Interviewer: The target is the ribonuclease P protein component from Peptococcaceae, with this sequence: MIKKIYRLKSPKDFRKAYQKGKSLVNPYLVLYCRKNQKDQYRIGFSISKKVGKAVIRNRVKRRLREICRLHERIFPKGWDLIFVARVRIKDASYRVMEKSVFDLVKRMGDQSWFNY

The starting nanobody, numbered sequentially along its chain, is: QVQLQESGGGLVQAGGSLRLSCAVSGSGIIIQVSDWYRQAPGKQRELVASLTQNGVKYYADSVKGRFTITRDNAKNTVYLQMNSLKPEDTAVYYCHALVILLSGPGPPGEYWGQGTQVTVSS

Backbone model:
């Protein structure tokens, strides 16, 4: 079986990250981060209807999941991370999406509020 | 219920300054991200600047060092200070926000203003 990433599943945990977490942005994505009480990262995805029709949204979500799966080692343990797609992502190539994920995670590591 | 209203656009000579404002109205909201976009004629809308609720900023390379995004939380107003303006900055500037409704179902919603014209003459 293909290795799966650790997923954020609970609507309550999504809402905590949105309301109480830290955030970073670039043109394609918003990253919400919140320290959890676990020994592992958890990743959530949110792609609103404004990104496009279901086919487009499913493609974006699938590509973001794959990027995260292939590069799971960049994600810090002890953090909940939510990637929220911005509308421009519908026109982004896989490589642009990948660079956008790396940009946000790298910049997260540079923040004064970040600790491992 | 969430509304964004821009102001402060106009005509200015190259090298000049303008300050754009975006007032966000609505009750029971948390503004997660505030953005300024711009769209020049015949071009795609581009992100110019962003400010998160925790103060993290982003600027497009074309405006770094010249533009500053700030926010007055008491007034729910976001500003774009534009200095050293160039003719290539001519565009319609749009306020945009990602907003959580406290009564709503979870992910942030997107809201746009109607835009304000900025024209920089040489």
């Amino acid at each position: 079986m293909i290795k799966k990433i650790y997923r954020l599943k609970s609507p309550k945990d999504f809402r905590k990250a949105y309301q109480k977490g830290k955030s970073l942005v670039n043109p394609y994505l918003v990253l919400y981060c919140r320290k959890n009480q676990k020994d592992q990262y958890r990743i959530g995805f949110s792609i609103s209807k404004k990104v496009g029709k279901a086919v487009i949204r499913n493609r974006v979500k699938r590509r973001l999941r794959e990027i995260c799966r292939l590069h799971e080692r960049i994600f810090p343990k002890g953090w909940d991370l939510i990637f929220v797609a911005r509308v421009r992502i519908k026109d982004a190539s896989y490589r642009v999406m990948e660079k956008s994920v790396f940009d946000l995670v790298k910049r997260m590591g540079d923040q004064s509020w970040f600790n491992y | 219920q969430v509304q964004l209203q821009e102001s402060g656009g106009g005509l200015v000579q190259a090298g000049g300054s303008l300050r754009l404002s975006c007032a966000v109205s609505g009750s029971g909201i948390i503004i997660q991200v505030s953005d300024w976009y711009r769209q020049a004629p015949g071009k795609q809308r581009e992100l110019v600047a962003s400010l998160t609720q925790n103060g993290v900023k982003y600027y497009a390379d074309s405006v770094k060092g010249r533009f500053t995004i700030t926010r007055d939380n008491a007034k729910n107003t976001v500003y774009l200070q534009m200095n050293s303006l160039k003719p290539e900055d001519t565009a319609v500037y749009y306020c945009h926000a990602l907003v959580i409704l406290l009564s709503g179902p979870g992910p942030p919603g997107e809201y746009w203003g109607q835009g304000t014209q900025v024209t920089v003459s040489s």

Designer: Every structure and binding effect here is predicted by computation rather than measured.

Interviewer: What happens when the binder's Ile30 changes to Trp?

Designer: Ile30, in CDR1, rests against the target's Gln19. The design is predicted to bind worse, and no reliable pose emerges. The large indole may not fit where isoleucine does, so the starting design remains the parent sequence.

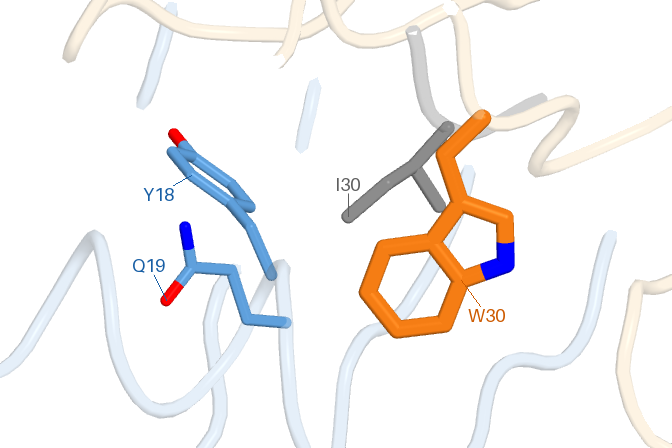
Ile30 to Trp near the target's Tyr18 and Gln19, with the old side chain gray, the new one orange and target residues blue. Here and below, any dashes link polar atoms that lie close in one sampled model; the text counts only contacts that most of the models share.

Interviewer: And Asp35 to Lys, also in CDR1?

Designer: Asp35 forms a salt bridge with the target's Arg86. Predicted affinity decreases sharply, leaving the binding mode uncertain. Reversing the charge probably turns an attraction into a repulsion, and Asp35 stays.

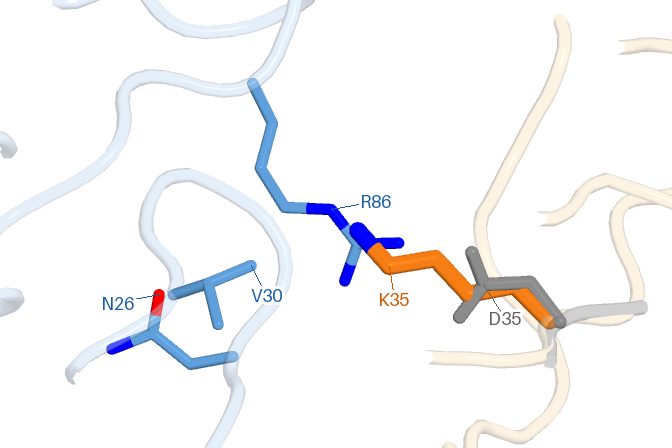
Asp35 to Lys, overlaid on the parent's pose, with the target's Asn26, Val30 and Arg86.

Interviewer: What about Tyr58 to Trp in CDR2?

Designer: Tyr58 lies against the target's Pro27. This design is expected to be a much stronger binder. Trp58 covers Asn26 as well as Pro27, so its broader ring probably suits this patch, even though the binder's Gln53 and Glu110 lose hydrogen bonds to the target's Gly21 and Lys50. It becomes the parent sequence.

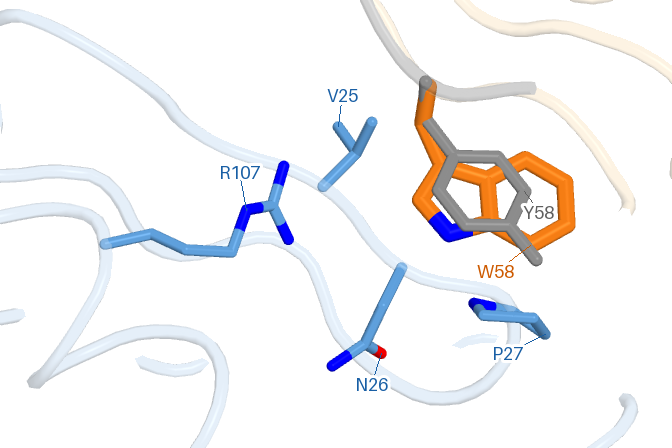
Tyr58 to Trp beside the target's Val25, Asn26, Pro27 and Arg107.

Interviewer: How does Pro105 to Asp fare in CDR3?

Designer: Pro105 only grazes the target's Arg15. Predicted binding is essentially unchanged. Asp105 is just as peripheral and forms no salt bridge, while the binder's Thr52 slips off the target's Val25. A nearby opposite charge seems insufficient on its own, and Pro105 is kept.

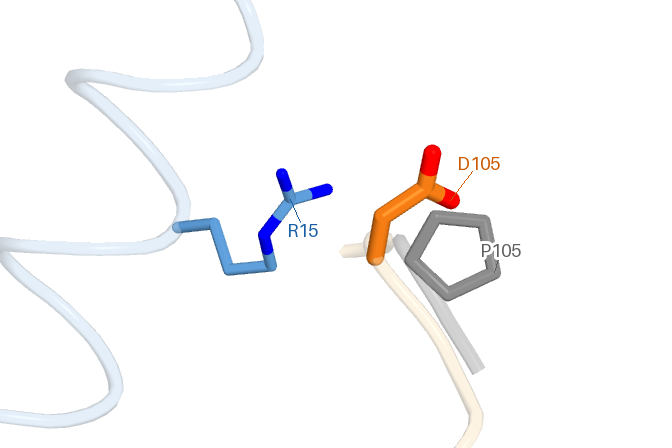
Pro105 to Asp near the target's Arg15.

Interviewer: What does Lys57 to Leu do?

Designer: Lys57, in CDR2, has only marginal contact with the target's Arg107. The design is a comparable predicted binder. Leu57 makes a hydrogen bond to Arg107 through its backbone, but neither that nor removing the positive charge brings an evident benefit. The parent sequence stands.

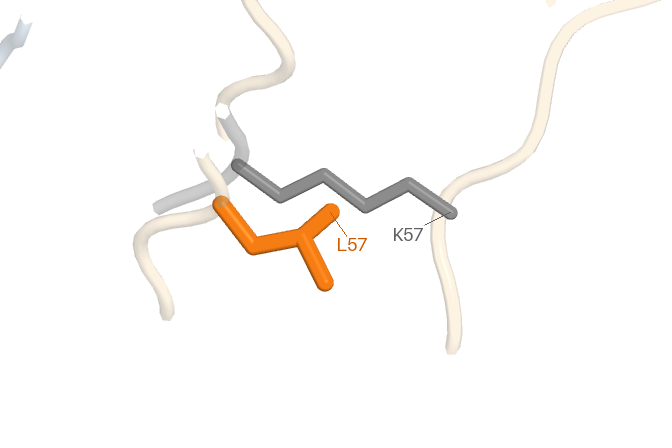
Lys57 to Leu, with no target residue close enough to be drawn.

Interviewer: Suppose Val33 to Ile is combined with Pro108 to Lys?

Designer: Val33 in CDR1 touches the target's Val25, and Pro108 in CDR3 sits against its Tyr18 and Tyr32. The pair is predicted to bind far worse, without a dependable pose, and is dropped. Isoleucine could crowd a snug site, or lysine could put charge on an aromatic patch of an already basic target. The effects cannot be separated.

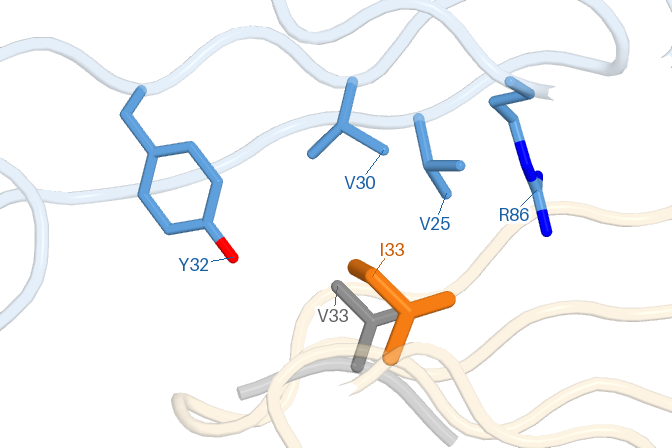
Val33 to Ile with the target's Val25, Val30, Tyr32 and Arg86.

Interviewer: What comes of Glu110 to Tyr?

Designer: In the parent sequence, this CDR3 glutamate just brushes the target's Lys50. The substitution gives a much poorer predicted binder with no settled pose. So faint a contact does not explain the drop, though losing an acid near a basic surface, or adding a ring, might matter. Glu110 remains.

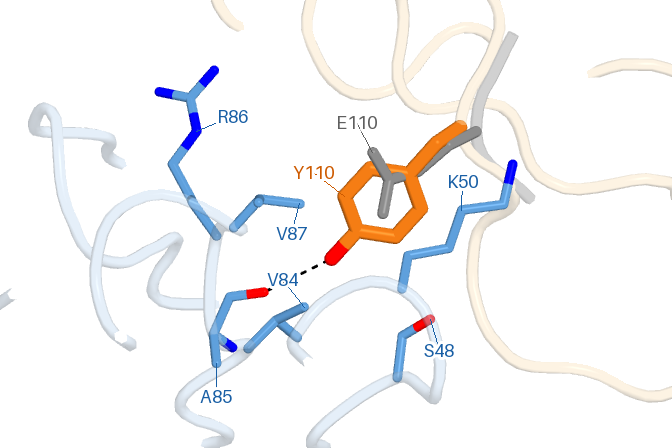
Glu110 to Tyr among the target's Ser48, Lys50, Arg86 and Val87.

Interviewer: And Trp58 to Glu together with Pro105 to Gln?

Designer: Trp58 covers the target's Asn26 and Pro27, while Pro105 is at the edge of its Arg15. Predicted affinity decreases greatly, and the complex cannot be placed with confidence. Losing the broad ring is the likelier cause, since position 105 tolerates aspartate, but glutamine there is not tested alone. Neither is retained.

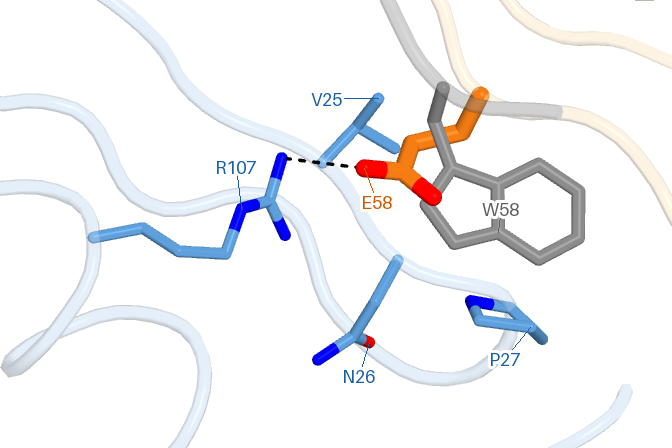
Trp58 to Glu beside the target's Val25, Asn26, Pro27 and Arg107.

Interviewer: How about Thr52 to Pro?

Designer: Thr52, in CDR2, lies along the target strand from Ser23 to Val25 and hydrogen bonds to the Ser23 backbone. The design is expected to be a weaker binder. Pro52 still touches Ser23 and Val25, but the hydrogen bond is gone. The binder's Asn54 also loses its bonds to Ser23, and its Val56 leaves the target's Leu24. Proline cannot donate a hydrogen bond and probably distorts the loop, so Thr52 stays.

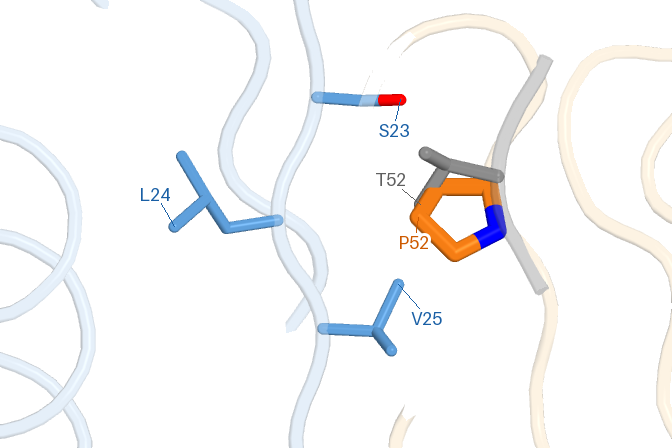
Thr52 to Pro along the target's Ser23, Leu24 and Val25.

Interviewer: What about Lys57 to Trp with Ile100 to Lys?

Designer: Lys57 skims the target's Arg107, and Ile100 in CDR3 leans on its Tyr18. This combination is predicted to bind worse and is set aside. Trp57 makes the same backbone hydrogen bond as Leu57 did, whereas Lys100 has no lasting contact with the target. Giving up nonpolar packing on Tyr18 is a plausible cause, though Trp57 may contribute.

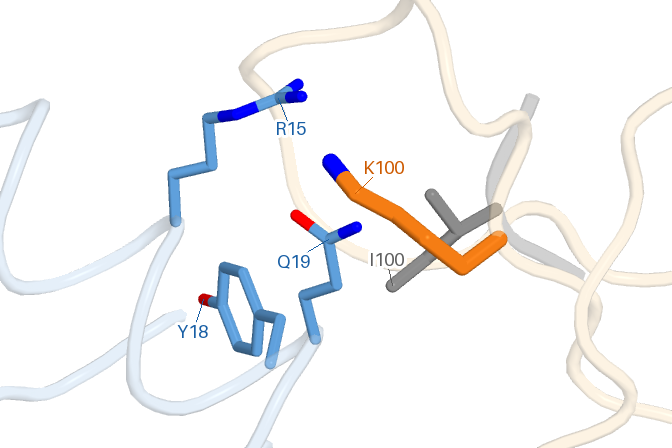
Ile100 to Lys near the target's Arg15, Tyr18 and Gln19.

Interviewer: And Val33 to Trp with Pro105 to Asp?

Designer: Val33 meets the target's Val25, and Pro105 hardly reaches its Arg15. The result is a far poorer predicted binder, with no trustworthy pose. Asp105 alone is neutral in this parent sequence, which points to Trp33, probably too bulky for the space beside Val25. The parent sequence is unchanged.

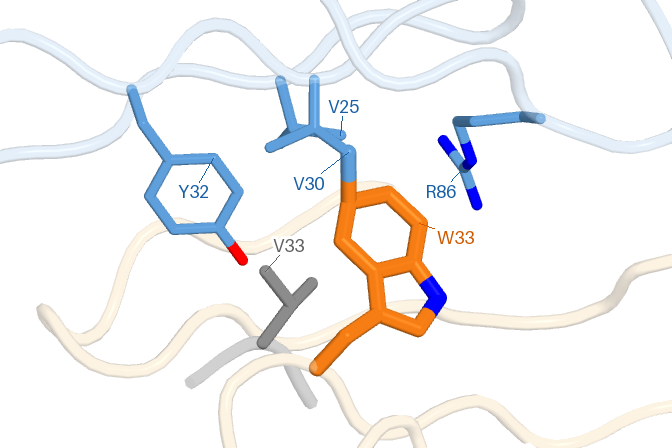
Val33 to Trp with the target's Val25, Val30, Tyr32 and Arg86.

Interviewer: What happens with His96 to Trp and Pro105 to Trp?

Designer: Both CDR3 residues make only glancing contact, His96 with the target's Arg86 and Pro105 with its Arg15. Predicted affinity decreases steeply, and the pose is unresolved. Trp96 might crowd the salt bridge from Asp35 to Arg86, or Trp105 might reshape the loop, but neither is isolated. Both are discarded.

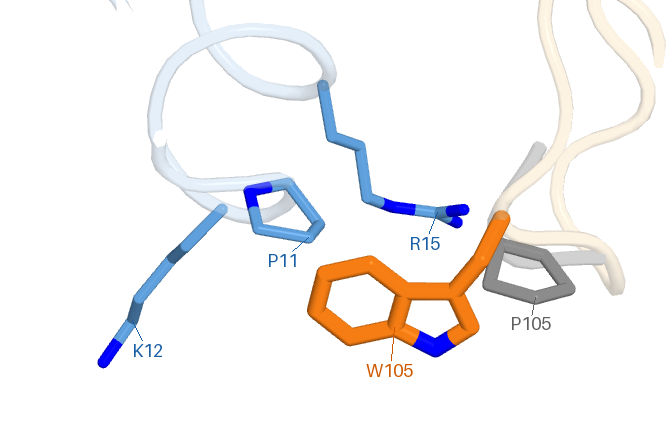
Pro105 to Trp near the target's Pro11, Lys12 and Arg15.

Interviewer: How do Ile100 to Leu and Pro108 to Leu fare together?

Designer: Both original residues rest on the target's Tyr18, and Pro108 also touches its Tyr32. The design is predicted to bind much better and becomes the parent sequence. Leu100 now reaches Gln19 as well as Tyr18, while Leu108 keeps both tyrosines. The binder's Glu110 regains its backbone hydrogen bond to the target's Lys50, although Gln32 and Pro107 lose their contacts with Tyr18. The leucines may fit this aromatic surface more closely, but the credit belongs to the pair.

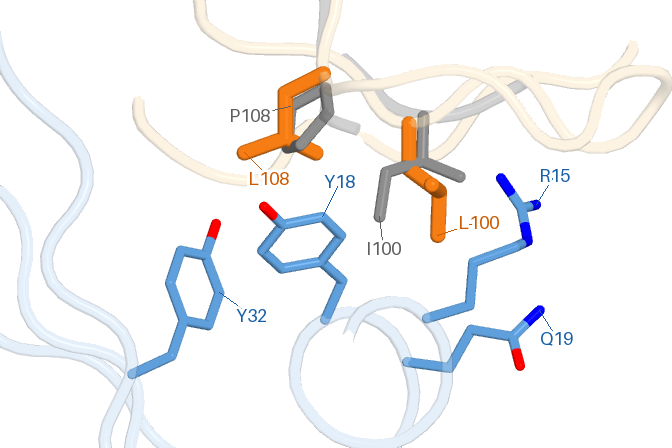
Ile100 to Leu and Pro108 to Leu with the target's Arg15, Tyr18, Gln19 and Tyr32.

Interviewer: What does Glu110 to Asp do?

Designer: Glu110 now lies against the target's Lys50 and bonds to it through its own backbone. Predicted affinity holds about level. Asp110 preserves both interactions, and the binder's Gln32 recovers its hydrogen bond to the Tyr18 backbone. Either acid appears to serve, and Glu110 is carried forward.

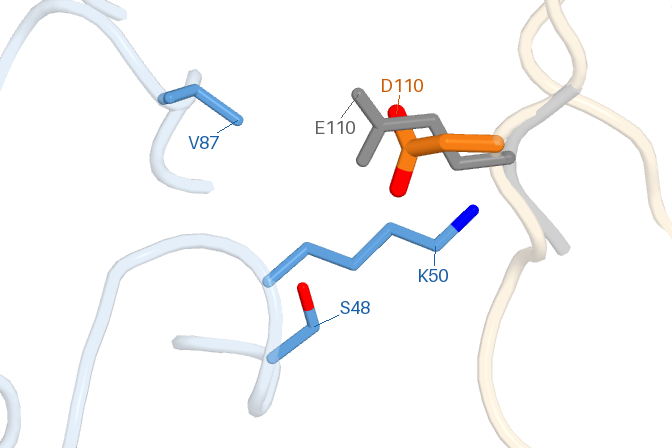
Glu110 to Asp beside the target's Ser48, Lys50 and Val87.

Interviewer: And Ser34 to Thr with Ser103 to Gly?

Designer: Neither Ser34 in CDR1 nor Ser103 in CDR3 touches the target consistently. The design is expected to bind about as well as the parent sequence. Thr34 stays out of contact, Gly103 grazes the target's Arg15, and the binder's Thr52 loses touch with Val25. These modest changes probably lie too far from the main contacts to matter, and they are not adopted.

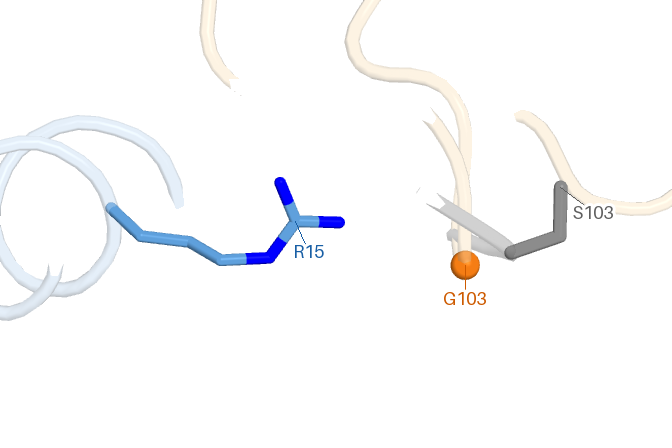
Ser103 to Gly near the target's Arg15.

Interviewer: What about Ser50 to Arg with Glu110 to Val?

Designer: Ser50, in CDR2, sits against the target's Val25, and Glu110 has its packing and backbone bond with the target's Lys50. This is expected to be a much weaker binder, with no convincing pose. Arginine may overfill a small site, and together the substitutions add positive charge against a basic target. Either could be responsible, and neither is kept.

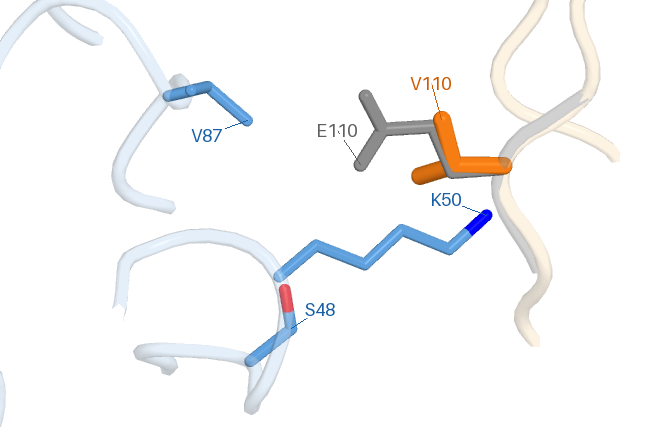
Glu110 to Val, overlaid on the parent's pose, with the target's Ser48, Lys50 and Val87.

Interviewer: And Ser50 to Asn on its own?

Designer: It replaces the same small side chain against the target's Val25. Predicted affinity decreases markedly, again without a reliable pose. Even a modestly larger, uncharged polar group seems poorly accommodated, which suggests limited room and fits the arginine result. Ser50 stays.

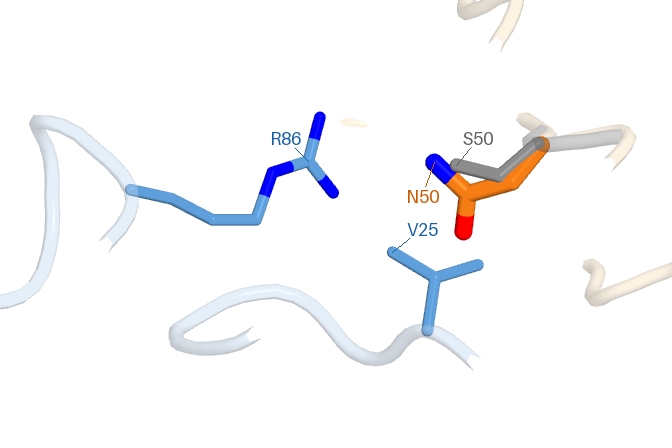
Ser50 to Asn near the target's Val25 and Arg86.

Interviewer: Which design comes out best overall?

Designer: The one carrying Tyr58 to Trp, Ile100 to Leu and Pro108 to Leu. It is predicted to bind far better than the start, with a confidently modelled interface, and its sequence is: QVQLQESGGGLVQAGGSLRLSCAVSGSGIIIQVSDWYRQAPGKQRELVASLTQNGVKWYADSVKGRFTITRDNAKNTVYLQMNSLKPEDTAVYYCHALVLLLSGPGPLGEYWGQGTQVTVSS

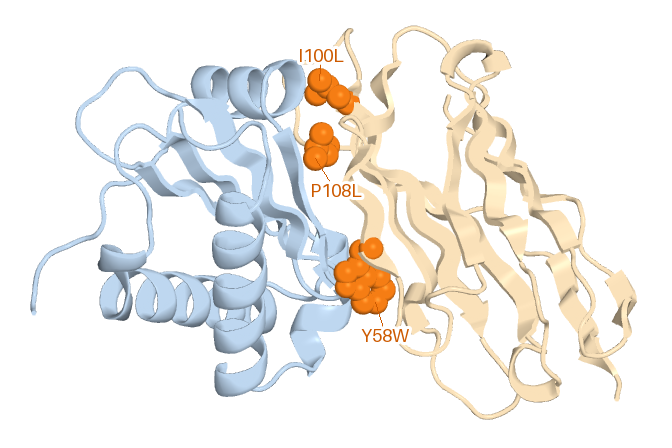
The whole final complex, with the target pale blue, the binder pale orange and side chains that differ from the start as orange spheres.

Interviewer: What does this target want from a binder?

Designer: The predictions favor a broad aromatic ring at binder position 58 over the target's Asn26 and Pro27, and leucines at 100 and 108, taken together, on the patch formed by Tyr18, Gln19 and Tyr32. They favor acids at 35, paired with the target's Arg86, and at 110, beside its Lys50. Near the target's Val25, they favor keeping Val33 and Ser50 small, with Thr52 and Asn54 free to hydrogen bond to its Ser23.

They disfavor reversing the charge at 35, enlarging 30, 33 or 50, and placing proline at 52 or tyrosine at 110. Designs that add lysine or arginine at the interface are all poorer predicted binders, though most carry another substitution too. Peripheral positions such as 57, 103 and 105 tolerate some changes but show no predicted gain.